# Shaping an antibody interface against a cystatin domain

The target was a cystatin domain-containing protein from a tetrapod.

Target sequence: MMTCGGLGGSQTADSEVQGICDQMKGEFLKQSGVNASVFKAIEYKTQVVAGTNYFIKVHLGGDKYAHIRVYQSLPHAGSKLRLDRFQVDKTKDDKVDHF

Its site centered on the largely nonpolar QVVAG motif and a neighboring stretch of leucine, proline and histidine. The binder was an antibody Fv, numbered here sequentially along each chain.

Starting design: VH: EVQLVESGGGLVQPGGSLRLSCAASGFTFSDSLFNWVRQAPGKGLEWVGEIDAEINGYTTHYAESVKGRFTISRDDSKNSLYLQMNSLKTEDTAVYYCARDATYVPDPSDSNYREFPWGQGTTVTVSS VL: DIVMTQTPLSLSVTPGQPASISCKSSQSKNPKLFRQYLNWVLQKPGQSPQRLIYEASNRVSGVPDRFSGSGSGTDFTLKISRVEAEDVGVYYCMQAYYAITFGQGTKLEIK

In silico complex, binder last:
Amino acid sequence: MMTCGGLGGSQTADSEVQGICDQMKGEFLKQSGVNASVFKAIEYKTQVVAGTNYFIKVHLGGDKYAHIRVYQSLPHAGSKLRLDRFQVDKTKDDKVDHF
Amino acid sequence: EVQLVESGGGLVQPGGSLRLSCAASGFTFSDSLFNWVRQAPGKGLEWVGEIDAEINGYTTHYAESVKGRFTISRDDSKNSLYLQMNSLKTEDTAVYYCARDATYVPDPSDSNYREFPWGQGTTVTVSS
Amino acid sequence: DIVMTQTPLSLSVTPGQPASISCKSSQSKNPKLFRQYLNWVLQKPGQSPQRLIYEASNRVSGVPDRFSGSGSGTDFTLKISRVEAEDVGVYYCMQAYYAITFGQGTKLEIK
Repeated sequence: MMTCGGLGGSQTADSEVQGICDQMKGEFLKQSGVNASVFKAIEYKTQVVAGTNYFIKVHLGGDKYAHIRVYQSLPHAGSKLRLDRFQVDKTKDDKVDHF
Repeated sequence: EVQLVESGGGLVQPGGSLRLSCAASGFTFSDSLFNWVRQAPGKGLEWVGEIDAEINGYTTHYAESVKGRFTISRDDSKNSLYLQMNSLKTEDTAVYYCARDATYVPDPSDSNYREFPWGQGTTVTVSS
Repeated sequence: DIVMTQTPLSLSVTPGQPASISCKSSQSKNPKLFRQYLNWVLQKPGQSPQRLIYEASNRVSGVPDRFSGSGSGTDFTLKISRVEAEDVGVYYCMQAYYAITFGQGTKLEIK
């Protein structure tokens, strides 16, 4: 069955997605406890929920990566961001996917 | 089976009040954002408003045409959505539908993830 | 508010022939995300609306493959490759990126 039930195709991160990461950085570092020398969005996927889920692959420096899930409310609800989940100890080659 | 069923429609005079209900079954109600949509006789579809899930504080938004007169609420323990309509006008005459939007739980294996149910509608007539 | 403009507002089609419905949004500040919230809805005579297409081009389960959606930016299209009698009804485009708005509807009839 051709079900588009998950994520759209992977996209290269842009300045908008980097902006999302920058807003979530503090909370991510606090909750995850990881050290990061950089916090650079590499690629992402989006998913329609009642708003938008961003699944973002983030480079943390060296060989360290994380995947983060960030919910953004729709514009009429204020486009507010919330860090919902994350996965640490990801690698350069790990593809971002649903979690 | 995923289902939404509206009730509570009827005839009411201008300035009156009416409360519509929408009973849901077959999916996880608490994870969903819900909409009310209406259709005046012989007209197209018009969004009335929405109510968000608990994770987003049950926030509501309304079309300008109904703001201040209509209130959307929900009771997750009863899988029920409500539309309280006050200060009704003749232009509020329509069939009213409840509809589920996407959920906040992105599990592609959940059979309800991609279901977009609409109820059968309930008719509200506002006339003297 | 986002205005969705459909053309034509009415179609009369011989069975077996194609049909095409255009939907244009008044704006799309974030065209990539906006496309993901573009839907097509069908209301058959005497029935409640039902979603046919989500995310501009994906068919809802059970929708025949003769229906296809396409488009990007502000311009979107629904095509029916071979119209059948069961396809009669009113077709609406619907955007849900902003507060939901519908196009005016396109009435499809068989002649």

Nothing was tested at the bench: all structures and effects on binding were computed predictions. A script chose the changes, and each variant was compared with the working design, the best one up to that point.

## The central motif and its flanks

The first variant combined heavy-chain D101R with light-chain Q36L. The aspartate had no stable target contact, while the glutamine hydrogen-bonded to target T46 and lay against V48. The calculation favored the pair, which became the working design. The arginine reached target A50, and neighboring heavy-chain A102 gained a backbone hydrogen bond to that residue, although heavy-chain Y104 and P106 lost packing. The leucine kept only the V48 contact. Both changes plausibly helped cover the nonpolar motif, but their contributions could not be separated.

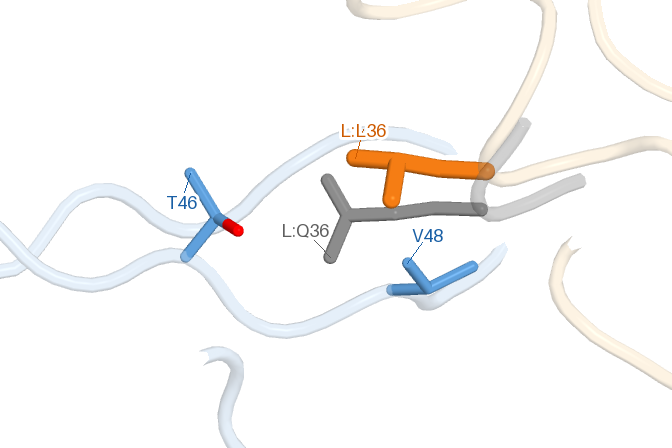
Light-chain Q36L beside target T46 and V48, with the old side chain gray, the new one orange and target residues blue. Only one of the repeated predictions is pictured each time, with dashes for its possible hydrogen bonds; a bond that most other predictions lack is treated as absent in the text.

Heavy-chain R101T and light-chain E55Y next replaced residues resting on target A50 and V48, respectively. This variant was disfavored. In a shifted pose, the tyrosine packed on V48 and hydrogen-bonded to its backbone, but the threonine made no lasting contact. Losing the arginine's reach may have outweighed the new bond.

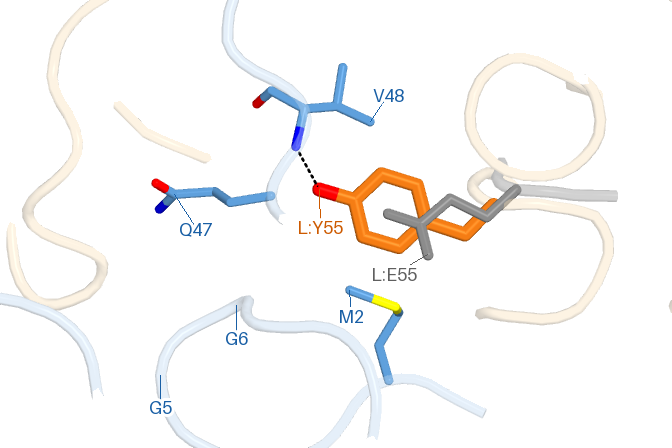
Light-chain E55Y near target G5, G6, Q47 and V48.

Heavy-chain V105Q altered a valine lying against target Q47, and light-chain S57M a serine with no steady partner. The calculation was indifferent, so the working design stood. Neither new residue engaged the target. As the pose moved, heavy-chain Y104 gained contacts with target A50 and Y71, perhaps offsetting losses that included backbone hydrogen bonds from heavy-chain A102 and light-chain A99.

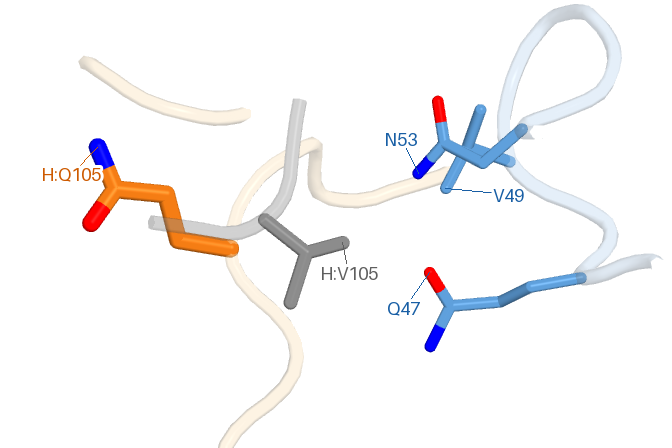
Heavy-chain V105Q with target Q47, V49 and N53.

Heavy-chain P108W was paired with light-chain Y54T. The proline sat against target H98, and the framework tyrosine grazed target T3. Neither favored nor disfavored, the pair was set aside. The tryptophan covered target H98 and F99, and its backbone bonded to Q47. However, the pose shifted and hydrogen bonds to target R82 and H76 disappeared, suggesting an even trade.

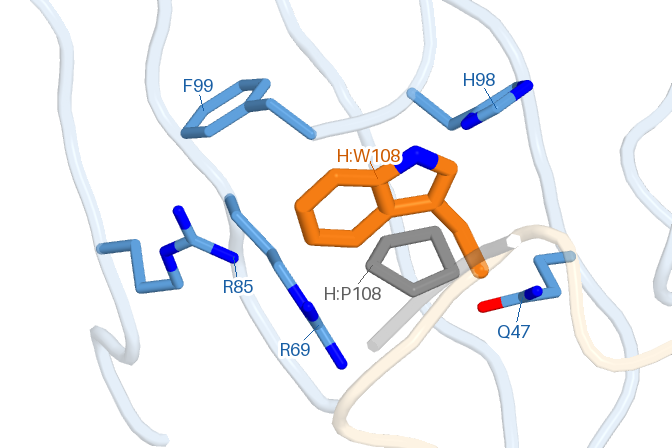
Heavy-chain P108W among target Q47, R69, R85, H98 and F99.

## The heavy-chain loops around target A50, Y71 and R82

Heavy-chain N56P and R101K removed a CDR-H2 asparagine that hydrogen-bonded to target Y71 and R82, together with the arginine on target A50. The calculation disfavored the result. The proline only brushed target A77, and the lysine target L74. Proline cannot reproduce an amide side chain's hydrogen bonds, and lysine preserved the charge without the packing, so either loss could have mattered.

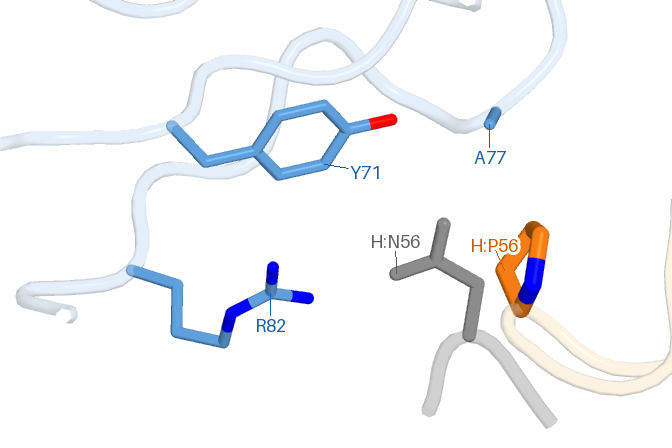
Heavy-chain N56P beside target Y71, A77 and R82.

In CDR-H3, heavy-chain A102F and Y113N replaced an alanine bonded backbone to backbone with target A50 and a tyrosine then lacking a stable contact. The prediction was essentially unchanged, and neither change was kept. The phenylalanine retained the bond and added packing on target V49, while the asparagine stayed unengaged. A bond made through the backbone probably left some freedom in the side chain.

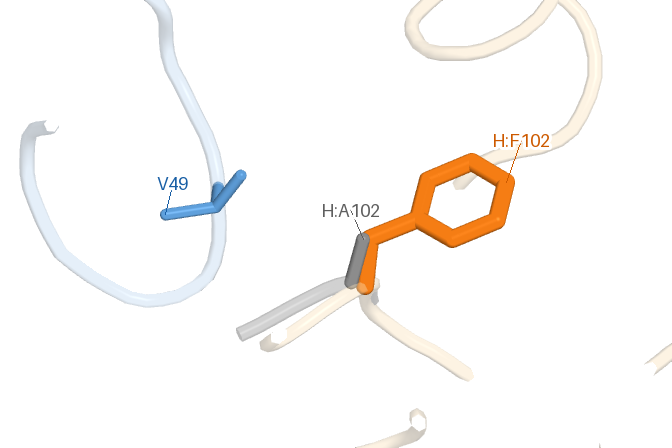
Heavy-chain A102F next to target V49.

Heavy-chain R101D restored the original aspartate in place of the arginine on target A50, while light-chain N58K changed a residue skimming target T3. This combination was disfavored. Neither replacement held a steady contact, and the lost packing on A50 seemed the likelier cost.

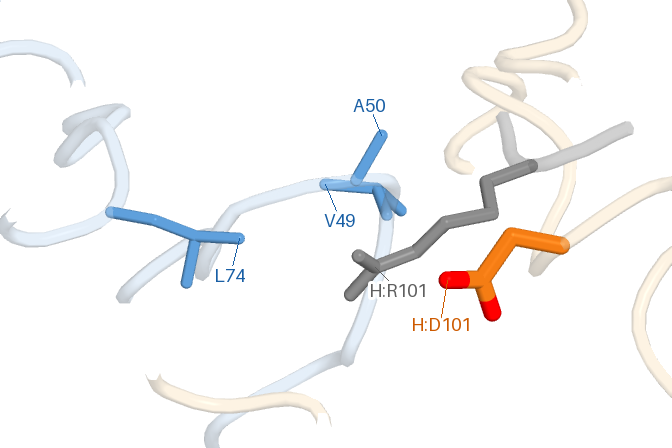
Heavy-chain R101D with target V49, A50 and L74.

The same reversal beside A50, heavy-chain R101D, was then combined with heavy-chain I55P, at an isoleucine lying along target R82. The calculation strongly disfavored this variant. Here the aspartate did pack on A50, and heavy-chain V105 gained a backbone bond to target R69, but the proline scarcely reached R82. Weaker packing and a constrained CDR-H2 backbone may have compounded the loss of the arginine.

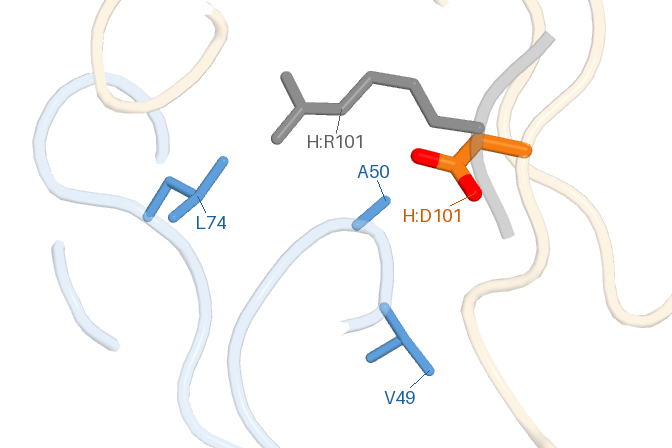
Target V49, A50 and L74 around heavy-chain R101D.

## The light-chain loops and target L74 to H76

Light-chain V60A and A99P came next. The valine had no regular target partner, whereas the CDR-L3 alanine packed on target H76 and hydrogen-bonded to it through the backbone. Favored by the calculation, this variant became the working design. The proline kept the packing without the bond, and light-chain A60 remained unengaged. The contacts did not explain the gain, though proline may have stiffened the loop in a suitable shape.

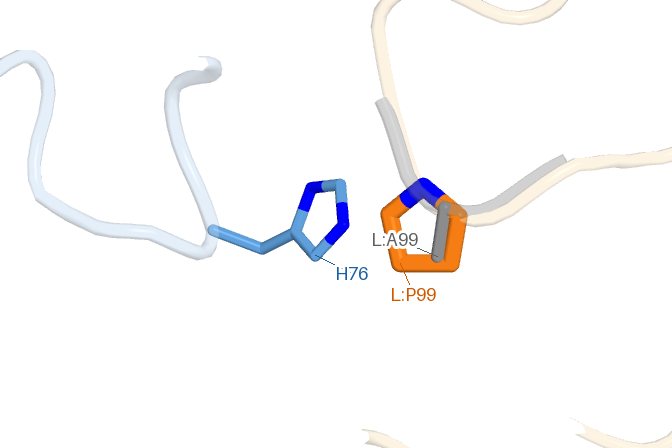
Light-chain A99P beside target H76.

Heavy-chain Y113N and light-chain Y98F replaced two tyrosines, the former now resting on target Q47 and the latter on target P75. The pair was disfavored. The phenylalanine still met P75, but the asparagine lost Q47. That loss could explain why Y113N had been tolerated earlier, when the tyrosine was unengaged, although a role for the light-chain hydroxyl remained possible.

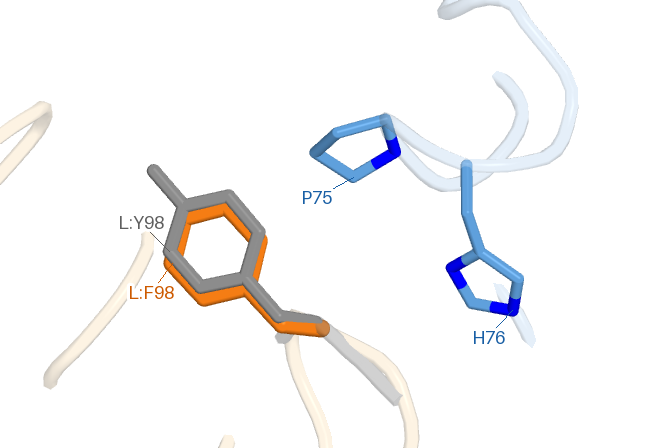
Light-chain Y98F with target P75 and H76.

Light-chain N58G and Y97A trimmed an asparagine with no stable contact and a tyrosine set against target P75. The calculation disfavored them heavily. No reliable pose emerged, so new contacts could not be assigned. Aromatic rings pack well on proline, making removal of the tyrosine the more plausible cause.

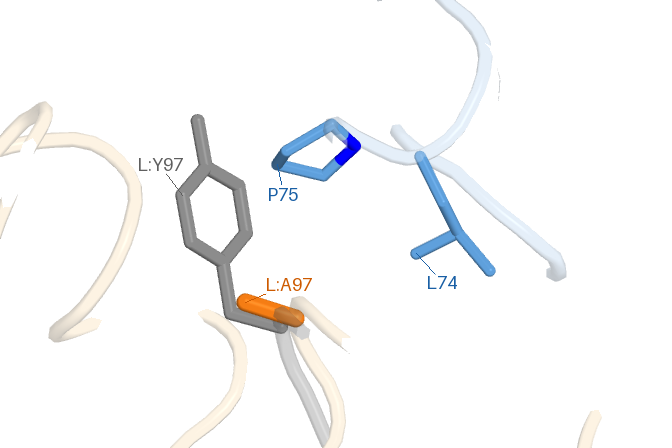
Light-chain Y97A near target L74 and P75.

Heavy-chain I55Q, at the residue lying on target R82, accompanied light-chain Y37S. This tyrosine packed against target V48, G51 and L74 and hydrogen-bonded to G51 and T52. The calculation showed no preference, and the working design was retained. The serine merely grazed V48, but the glutamine kept the R82 packing and added a backbone bond to it. Together with new bonds from heavy-chain T103 and Y104 to target N53 and R69, this may have compensated for the missing ring.

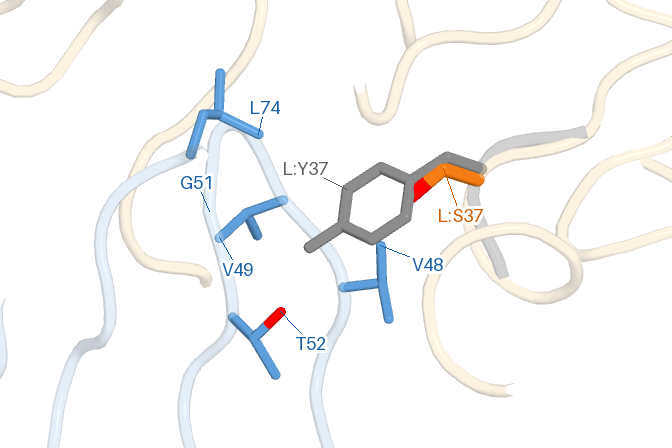
Light-chain Y37S among target V48, V49, G51, T52 and L74.

## The heavy-chain face and its light-chain neighbors

Heavy-chain L33V shortened a CDR-H1 leucine on target A50, and light-chain R35K altered an arginine with no persistent contact. The variant was disfavored. The valine still packed on A50 and the lysine remained unengaged, so the contacts offered no explanation.

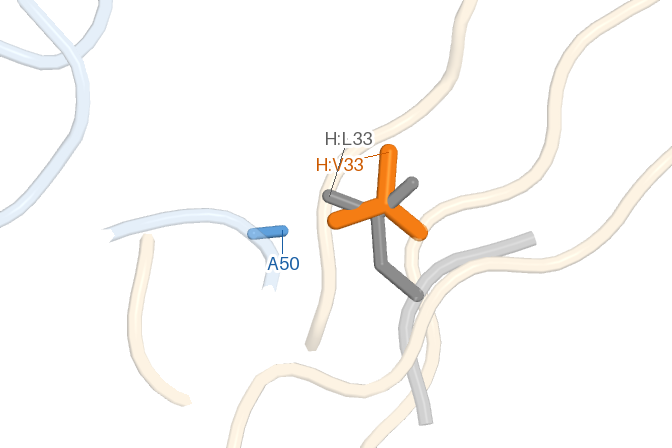
Heavy-chain L33V next to target A50.

Heavy-chain R101D was then tried with heavy-chain Y104W. By now the arginine both packed on target A50 and hydrogen-bonded to the V49 backbone, while the tyrosine lightly touched target R69, R82, D84 and R85. The calculation disfavored the pair by a wide margin. The tryptophan settled against target R69 and H98, and the aspartate kept A50 but lost the V49 bond. Arginine's ability to donate hydrogen bonds may therefore have mattered beyond packing, although the bulkier ring could also have contributed.

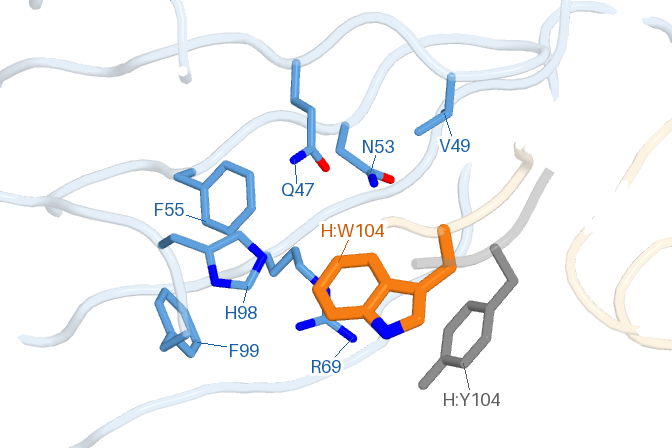
Heavy-chain Y104W with surrounding target residues, including N53, R69, H98 and F99.

Heavy-chain T103I and P108S changed a threonine at the fringe of target V49, A50 and Y71 and a proline resting on target H98 and F99. These changes were disfavored. The isoleucine gained packing on A50, whereas the serine held only H98. Losing F99, or loosening CDR-H3, possibly cost more than the isoleucine supplied.

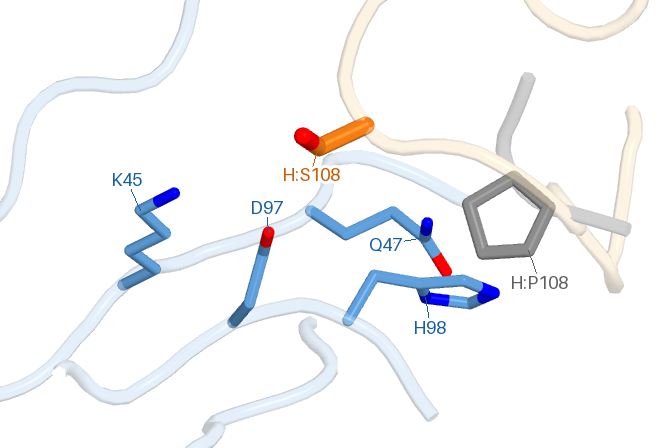
Heavy-chain P108S near target K45, Q47, D97 and H98, with the old binder laid onto the new pose.

Heavy-chain N56D replaced the asparagine bonded to target Y71 and R82, and light-chain Y97V the tyrosine on target P75. The calculation sharply disfavored this variant. Both replacements made only glancing contacts, and the aspartate formed no salt bridge with R82 despite its charge. The pose shifted, with heavy-chain H61 losing its bond to target H76 and light-chain Y98 slipping from P75 to H76. One or both original residues probably helped hold the antibody in register.

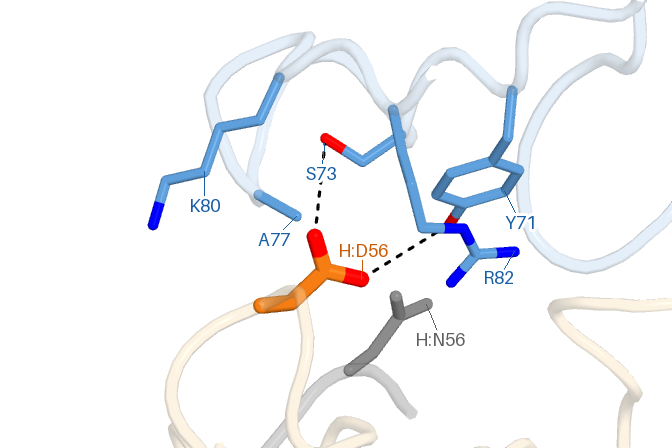
Heavy-chain N56D among target Y71, S73, A77, K80 and R82.

Heavy-chain T103S was combined with light-chain A96L. The threonine skirted target V49, A50 and Y71, and the alanine just reached target L74. The calculation favored the pair, and both changes were carried forward. The new residues kept the same faint contacts, while heavy-chain H61 gained packing on target A77. Because that packing had also appeared in a strongly disfavored variant, the contacts left the gain largely unexplained.

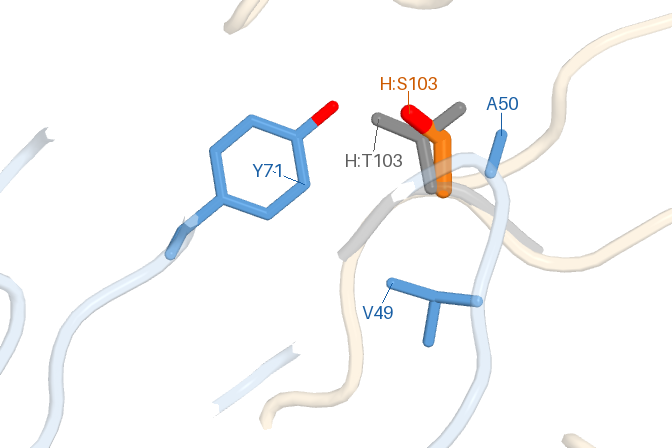
Heavy-chain T103S with target V49, A50 and Y71.

## The interface as a whole

This last variant was the best overall, carrying heavy-chain D101R and T103S and light-chain Q36L, V60A, A96L and A99P. The calculation strongly favored it over the starting design, and its interface was predicted with confidence.

Final design: VH: EVQLVESGGGLVQPGGSLRLSCAASGFTFSDSLFNWVRQAPGKGLEWVGEIDAEINGYTTHYAESVKGRFTISRDDSKNSLYLQMNSLKTEDTAVYYCARRASYVPDPSDSNYREFPWGQGTTVTVSS VL: DIVMTQTPLSLSVTPGQPASISCKSSQSKNPKLFRLYLNWVLQKPGQSPQRLIYEASNRASGVPDRFSGSGSGTDFTLKISRVEAEDVGVYYCMQLYYPITFGQGTKLEIK

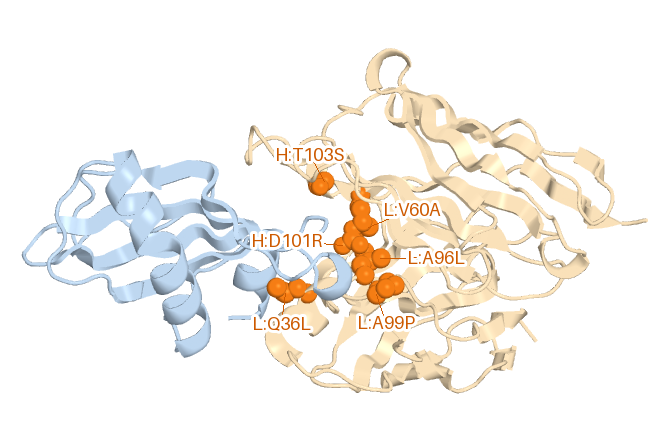
The final complex, with the target pale blue, the binder pale orange and side chains that differ from the start as orange spheres.

At the central motif, the predictions favored arginine at heavy-chain 101, a backbone bond from heavy-chain 102, and leucines at heavy-chain 33 and light-chain 36 against target A50 and V48. Around target L74 to H76, they favored tyrosines at light-chain 97 and 98 followed by proline, with heavy-chain E50 and H61, never varied, bonding to H76. On the flanks, they favored an amide at heavy-chain 56 for target Y71 and R82, a side chain at heavy-chain 55 long enough to lie along R82, and a ring at heavy-chain 108 over target H98 and F99.

Since changes always came in pairs, these preferences remained inferences. The predictions argued against replacing heavy-chain R101, even with lysine, placing proline at heavy-chain 55 or 56 or aspartate at 56, and shrinking light-chain Y97. Larger aromatic side chains added contacts in several variants, yet none of those was favored over the working design.